The target is a CapR homology domain-containing protein, or one domain of it: MGRKKTHEEFIQEVESLVKDEYSILGNYQGTTTKIKMKHNVCSHEYIVMPSSFLQGNRCPKCSKKASQRIISNLFKK

The starting binder is a nanobody, numbered sequentially like the target: EVQLVESGGGLVQPGGSLRLSCVGSGRVSHSYRRGWYRQAPGQEPEFLARIYLSGEAEYADSVKGRFTISRDLAKSTVYLQMDYLKPEDTAVYYCNAVYLVYPTEAWGQGTQVTVSS

Co-folded model of the target and the binder:
């Protein structure tokens, strides 16, 4: 049984794995407590266990579009 | 709420260097992605650099090799070291902070950098 992951550690892992592709729409409260995520490319919001997300279970729609950054549209890349 | 304050701008000759600072208040520490942008008069805003939560840095091609982003987590501060400055680097420089949860972003007021002979 591993050490309990903190909210900050979860946020960092999400960013490391998927950069700007996903937004976290809730507070992390453990790897098995479901949390809402948004896949930014297709704007689909869904609920997932953090453990499942970190293991690769991502957006259930699986549609790809050009990436959208969470940075303001005034500052496009 | 998060507030950001830039400093370190000014007048510098071509080839010179400046270091910009962006001090954050509130909970802007290691849970926020920090970045630098600039806007010259009559131009579109331009991304320059960002530092991810892991500490990994990303740069725009136009400044890669000349600009370096860094941070001091204990002081909630991010820096932009600008070397070998050119007249085309003249702009107002802004920092931002992005929180991935209910994504929000905060911006500083901007600091003027002028590169002129």
């Amino acid at each position: 049984m591993g050490r309990k992951k903190t909210h900050e550690e979860f946020i960092q892992e999400v960013e490391s794995l998927v950069k700007d592709e996903y937004s976290i729409l809730g507070n992390y409260q453990g790897t098995t407590t479901k949390i809402k995520m948004k896949h930014n490319v297709c704007s689909h919001e869904y609920i997932v266990m953090p453990s499942s997300f970190l293991q690769g279970n991502r957006c259930p729609k699986c549609s790809k579009k050009a990436s959208q950054r969470i940075i303001s549209n005034l500052f496009k890349k | 709420e998060v507030q950001l304050v830039e400093s370190g701008g000014g007048l510098v000759q071509p080839g010179g260097s400046l270091r910009l600072s962006c001090v954050g208040s509130g909970r802007v520490s290691h849970s926020y992605r920090r970045g630098w942008y600039r806007q010259a008069p009559g131009q579109e805003p331009e991304f320059l650099a960002r530092i991810y939560l892991s500490g990994e840095a990303e740069y725009a091609d136009s400044v890669k090799g000349r600009f370096t982003i860094s941070r001091d987590l204990a002081k909630s501060t991010v820096y932009l070291q600008m070397d070998y400055l050119k007249p085309e680097d003249t702009a107002v420089y802004y920092c931002n902070a992005v929180y991935l949860v209910y994504p929000t972003e905060a911006w500083g007021q901007g600091t003027q950098v002028t590169v002129s002979s």

The site spans a target helix bearing Ile11 and Glu15, a loop with Lys19 and Asp20, and a strand around Ser23 and Ile24. The binder's CDR1 and CDR2 meet the helix and loop, CDR3 pairs with the backbone of Ile24, and the framework rests on the target's Phe75. All structures and binding outcomes here are computed, not measured. Below, replaced residues belong to the binder and their contact partners to the target.

The His30Asn + Arg50Gln + Leu100Tyr + Val101Met variant is predicted to associate less readily than the starting design. Leu100 and Val101 both lie against the target's Ile11, where longer side chains may fit poorly. The variant has no reliable pose to confirm this, and it is dropped.

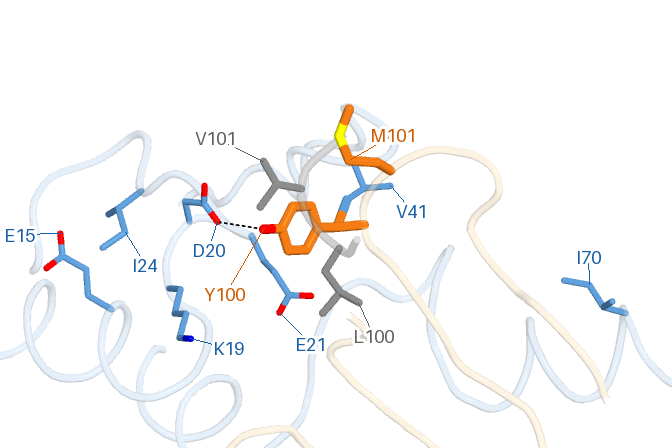
Leu100Tyr + Val101Met near target Glu15, Asp20 and Ile24, with old side chains gray, new ones orange and target residues blue. Throughout, dashed lines are the polar contacts of just the one model drawn; only those that persist from model to model count as bonds in the text.

If Tyr52Trp + Ser54Asn is tested, it is expected to come out ahead of the starting design. In CDR2, Trp52 keeps tyrosine's contacts with the target's Glu15 and Lys19 and also reaches Asp20, while Asn54 only grazes the helix. The broader ring may explain the gain, which comes despite binder Arg33 losing its salt bridge to Glu15. Both replacements are kept.

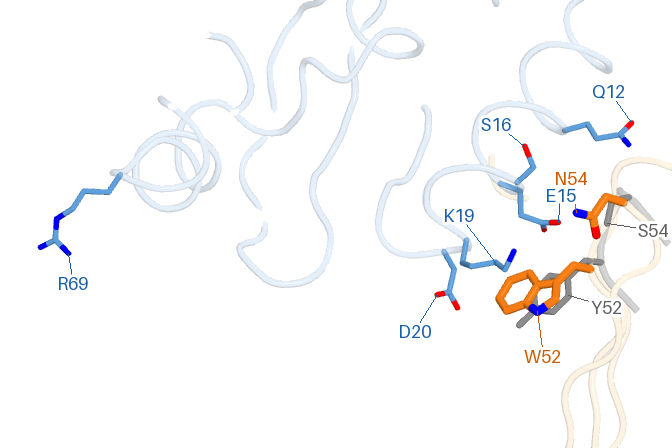
Tyr52Trp + Ser54Asn beside target Gln12, Glu15, Lys19 and Asp20.

For Val98Tyr, the predicted result is a gain over the best design so far. This CDR3 valine has no lasting contact, whereas tyrosine brushes the target's Asp20, Ser23 and Asn40. The extra reach probably helps, and Tyr98 stays.

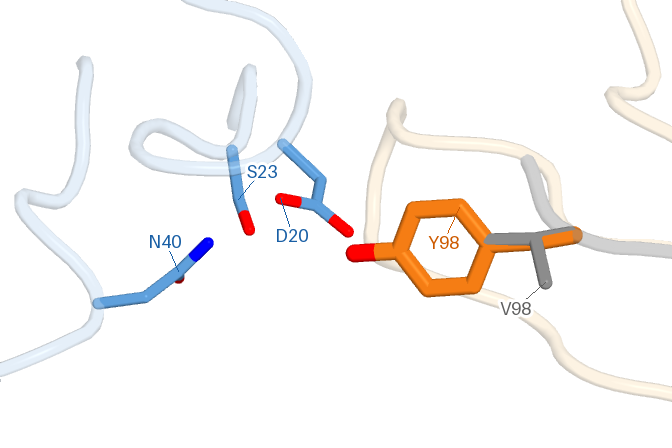
Val98Tyr near target Asp20, Ser23 and Asn40, with the old binder laid onto the new pose.

Carrying Ser31Asn + Arg33Asn + Leu100Ile + Glu105Ser, the binder outperforms the best design so far in modeled binding. In CDR1, Asn33 trades arginine's salt bridge to the target's Asp20 for a hydrogen bond to Glu15. Ile100 keeps the backbone bond to Ile24 and extends its hydrophobic contact to Val14. Asn31 and Ser105 touch little or nothing, and binder Tyr37, Phe47 and Arg50 now meet the target's Ile71. The credit cannot be divided, and all four carry forward.

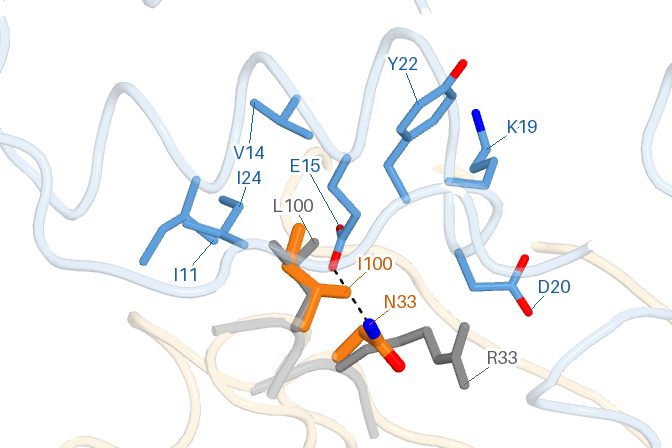
Leu100Ile + Arg33Asn among target Ile11, Val14, Glu15, Asp20 and Ile24.

The Asn33Arg + Trp52Tyr + Tyr99Thr + Ile100Leu variant is predicted to associate less readily than the best design so far. Arg33 forms salt bridges to the target's Glu15 and Asp20, but Tyr52 gives up Asp20 and Ile71, Leu100 loses Val14, and Thr99 leaves His7 and Ile11. Framework contacts with Phe75 also go. Salt bridges apparently do not make up for these losses, and the variant is discarded.

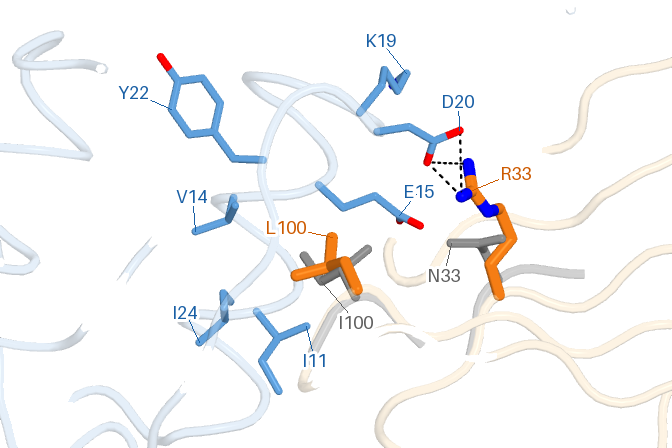
Ile100Leu + Asn33Arg among target Ile11, Val14, Glu15, Asp20 and Ile24.

Pro103Gly alone is expected to come out behind the best design so far. Proline rests on the target's Ser23, which glycine hardly reaches. Binder Tyr99 also loses its hydrogen bond to His7, and Tyr102 its contact with Gly26, suggesting that a more flexible CDR3 unsettles these neighbors. Proline remains.

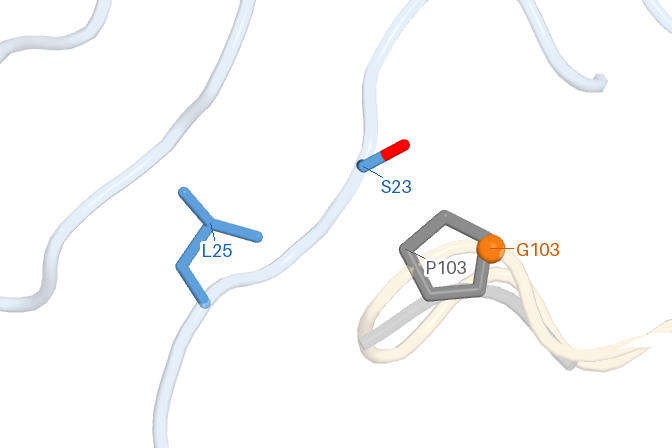
Pro103Gly beside target Ser23 and Leu25.

With Tyr99Leu + Ser105Leu, the prediction is a large loss relative to the best design so far. Leu99 still touches the target's Ile11 but cannot hydrogen-bond to His7, and Leu105 finds no partner. Some contacts with Ile71 and Phe75 also disappear. These changes do not clearly explain so large a drop, and neither replacement is kept.

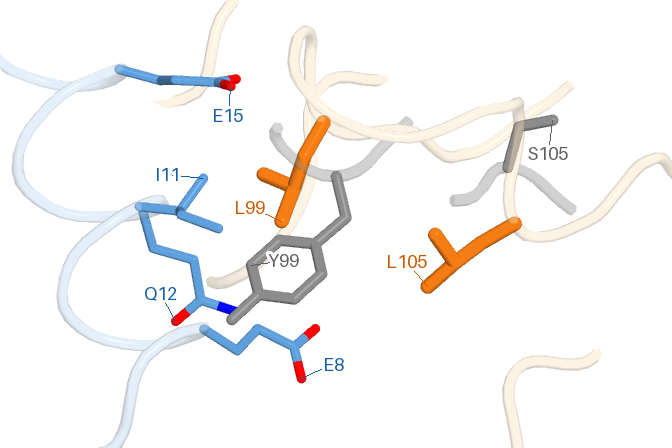
Tyr99Leu + Ser105Leu with target Glu8, Ile11, Gln12 and Glu15, the old binder laid onto the new pose.

The binder carrying Asn31Gln + Tyr102Phe roughly matches the best design so far in modeled binding. Gln31 remains peripheral. Phe102 preserves the backbone bond to the target's Ile24 and the packing on Leu25 and Gly26, so the tyrosine hydroxyl seems dispensable. With no gain, the earlier design stands.

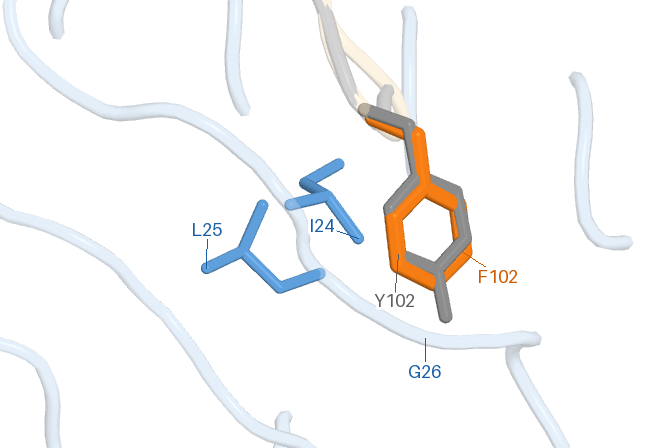
Tyr102Phe against target Ile24, Leu25 and Gly26.

The Leu53Phe + Pro103Ser variant is predicted to associate far less readily than the best design so far. Leu53 fits against the target's Gln12 and Glu15 and bonds to Glu15 through its backbone. A bulky ring could disturb this, as serine could disturb the loop near Ser23. No dependable pose emerges, and the pair is rejected.

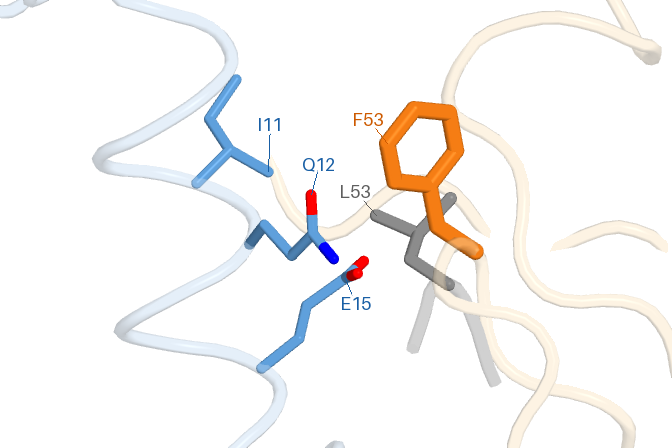
Leu53Phe near target Ile11, Gln12 and Glu15.

If Pro103Ile is tested, it is expected to fall far behind the best design so far. The pose becomes uncertain, and here one replacement is responsible. A branched side chain may crowd the target's Ser23 or distort the CDR3 backbone, so proline again remains.

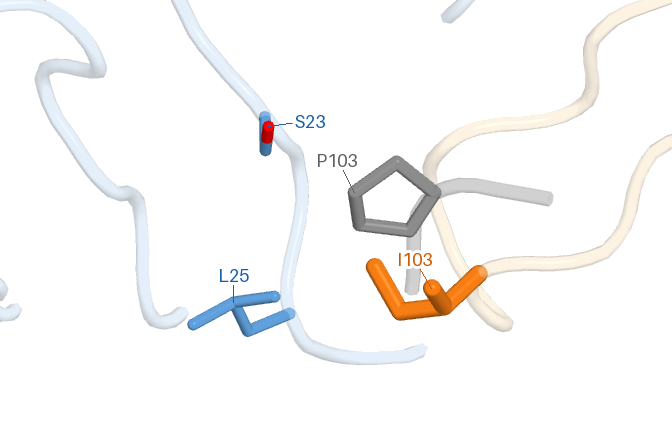
Pro103Ile near target Ser23 and Leu25, laid onto the earlier design's pose.

For Val28Asn + Tyr99Thr + Pro103Gly + Thr104Glu, the predicted result is a gain over the best design so far. Asn28, Thr99 and Glu104 have no stable partners, and Gly103 only skims the target's Ser23. Binder Asn31 settles on Ile11 and Ile100 reaches Glu15, while Val101 loses Ile24 and Tyr102 loses Gly26. The contacts do not readily explain the gain. Since Gly103 loses on its own and Thr99 appears in an earlier losing set, their effects may depend on the surrounding loop. All four are adopted.

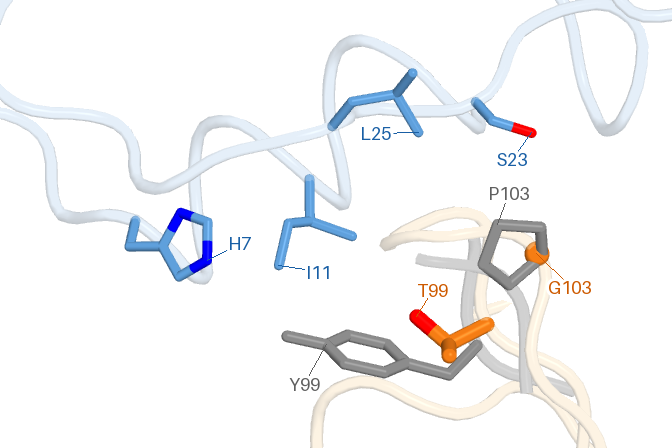
Pro103Gly + Tyr99Thr with target His7, Ile11, Ser23 and Leu25.

Carrying Glu56Tyr + Ile100Ser + Val101Lys + Tyr102Ile, the binder greatly underperforms the best design so far in modeled binding. The set removes Glu56's salt bridge to the target's Lys19, puts polar side chains where hydrophobic ones cover Ile11, and takes the ring off Leu25. Any of these could cost it a well-defined pose, and it is dropped.

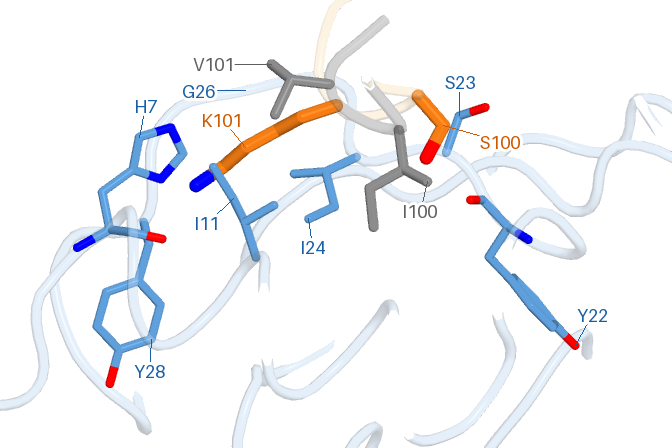
Ile100Ser + Val101Lys near target His7, Ile11 and Ile24, laid onto the earlier design's pose.

The Arg50Leu + Tyr102Thr variant is predicted to associate far less readily than the best design so far. Arg50 only grazes the target's Leu74, whereas Tyr102 covers Leu25 and bonds to the Ile24 backbone. Losing the ring is the likelier cause, but the pose is unreliable and Arg50 could matter indirectly. Neither is kept.

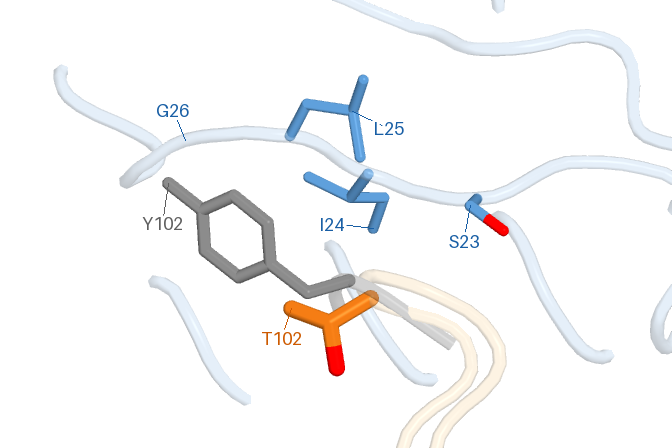
Tyr102Thr along target Ser23, Ile24, Leu25 and Gly26, laid onto the earlier design's pose.

Arg50Ala + Gly103Asp is expected to come out far behind the best design so far. The original residues touch the target's Leu74 and Ser23 only lightly, so lost contacts explain little. Aspartate may not suit the loop's shape, but the variant cannot be placed with confidence and is set aside.

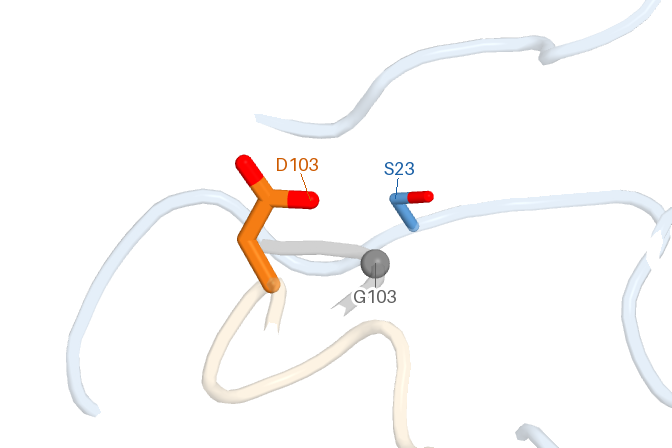
Gly103Asp near target Ser23, laid onto the earlier design's pose.

With Asn54Gln + Asn96Thr + Tyr102Ser + Gly103Asp, the prediction is a large loss relative to the best design so far. Asn54 now lies on the target's Gln12, and Asn96 has no lasting contact. Removing the ring at 102 and adding a side chain at 103 may disrupt the strand pairing, though no trustworthy pose shows it. The set is discarded.

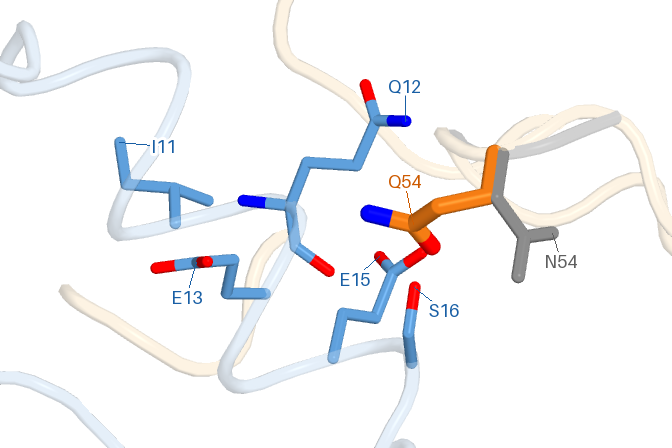
Asn54Gln near target Gln12, Glu15 and Ser16, laid onto the earlier design's pose.

The binder carrying Asn31His + Ile100Val + Tyr102Val + Gly103Phe greatly underperforms the best design so far in modeled binding. Valines offer less surface to the target's Ile11, Val14 and Leu25, phenylalanine adds bulk near Ser23, and histidine alters another Ile11 contact. With the pose uncertain, the cause stays open, and none is kept.

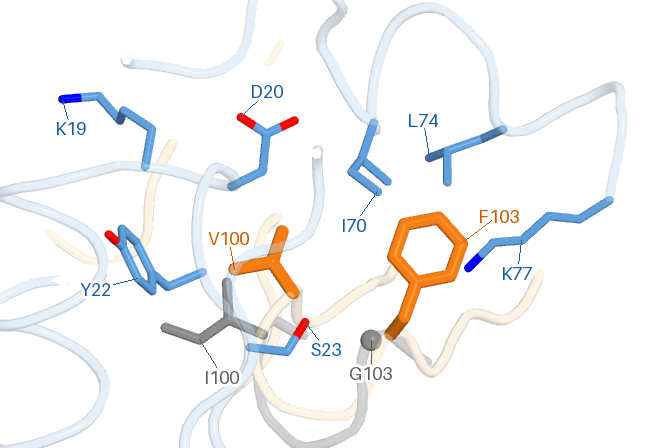
Ile100Val + Gly103Phe with target Asp20, Tyr22, Ser23 and Leu74, laid onto the earlier design's pose.

The Arg50Tyr + Leu53Asn + Ile100Phe + Gly103Ile variant is predicted to associate far less readily than the best design so far. Asn53 removes a hydrophobic contact with the target's helix, Phe100 may overfill the space between Ile11 and Ile24, and Ile103 already fares badly alone. This variant also lacks a convincing pose and is dropped.

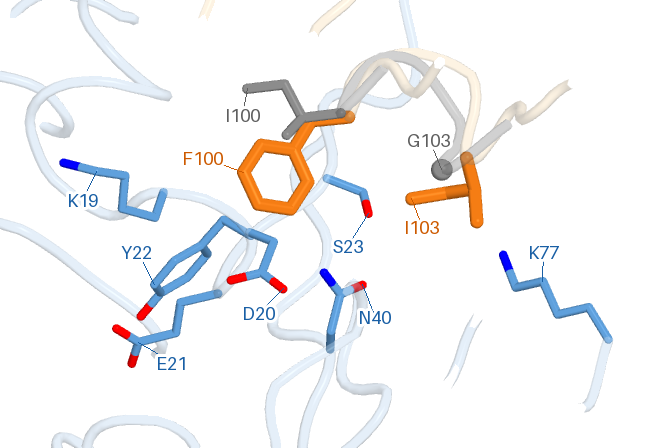
Ile100Phe + Gly103Ile with target Asp20, Tyr22, Ser23 and Asn40, laid onto the earlier design's pose.

The overall best design carries Val28Asn + Ser31Asn + Arg33Asn + Tyr52Trp + Ser54Asn + Val98Tyr + Tyr99Thr + Leu100Ile + Pro103Gly + Thr104Glu + Glu105Ser. It has a confidently modeled interface and is predicted to bind far better than the start: EVQLVESGGGLVQPGGSLRLSCVGSGRNSHNYNRGWYRQAPGQEPEFLARIWLNGEAEYADSVKGRFTISRDLAKSTVYLQMDYLKPEDTAVYYCNAYTIVYGESAWGQGTQVTVSS

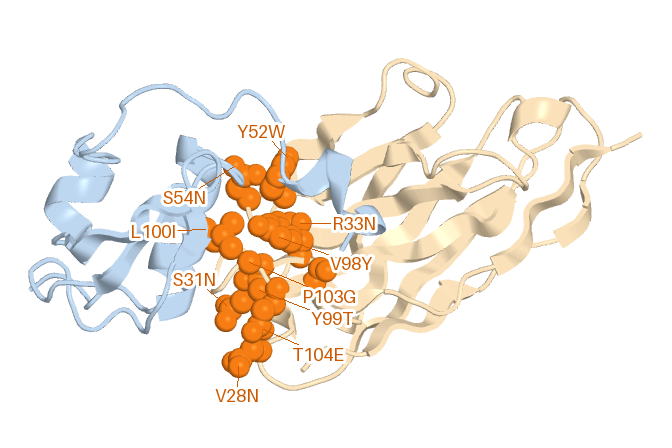
The whole final complex, with the target pale blue, the binder pale orange and side chains that differ from the start as orange spheres.

The predictions favor a binder whose CDR3 backbone pairs with the target's Ile24 at positions 100 and 102. They favor isoleucine at 100 against Ile11 and Val14, valine at 101 on Ile11, an aromatic ring at 102 on Leu25, and tyrosine at 98 reaching Asp20. Around the target's Glu15, the preferred combination is Asn33 for hydrogen bonding with Trp52 and Leu53 for packing. Binder Glu56 pairs with Lys19, and framework Tyr37 covers Leu74 and Phe75.

The predictions argue against anything but proline or glycine at 103, with the choice between those depending on context. They also disfavor nonaromatic residues at 102, polar or aromatic ones at 100, and replacing Arg50 or Leu53, although these warnings rest on combined replacements and are less certain.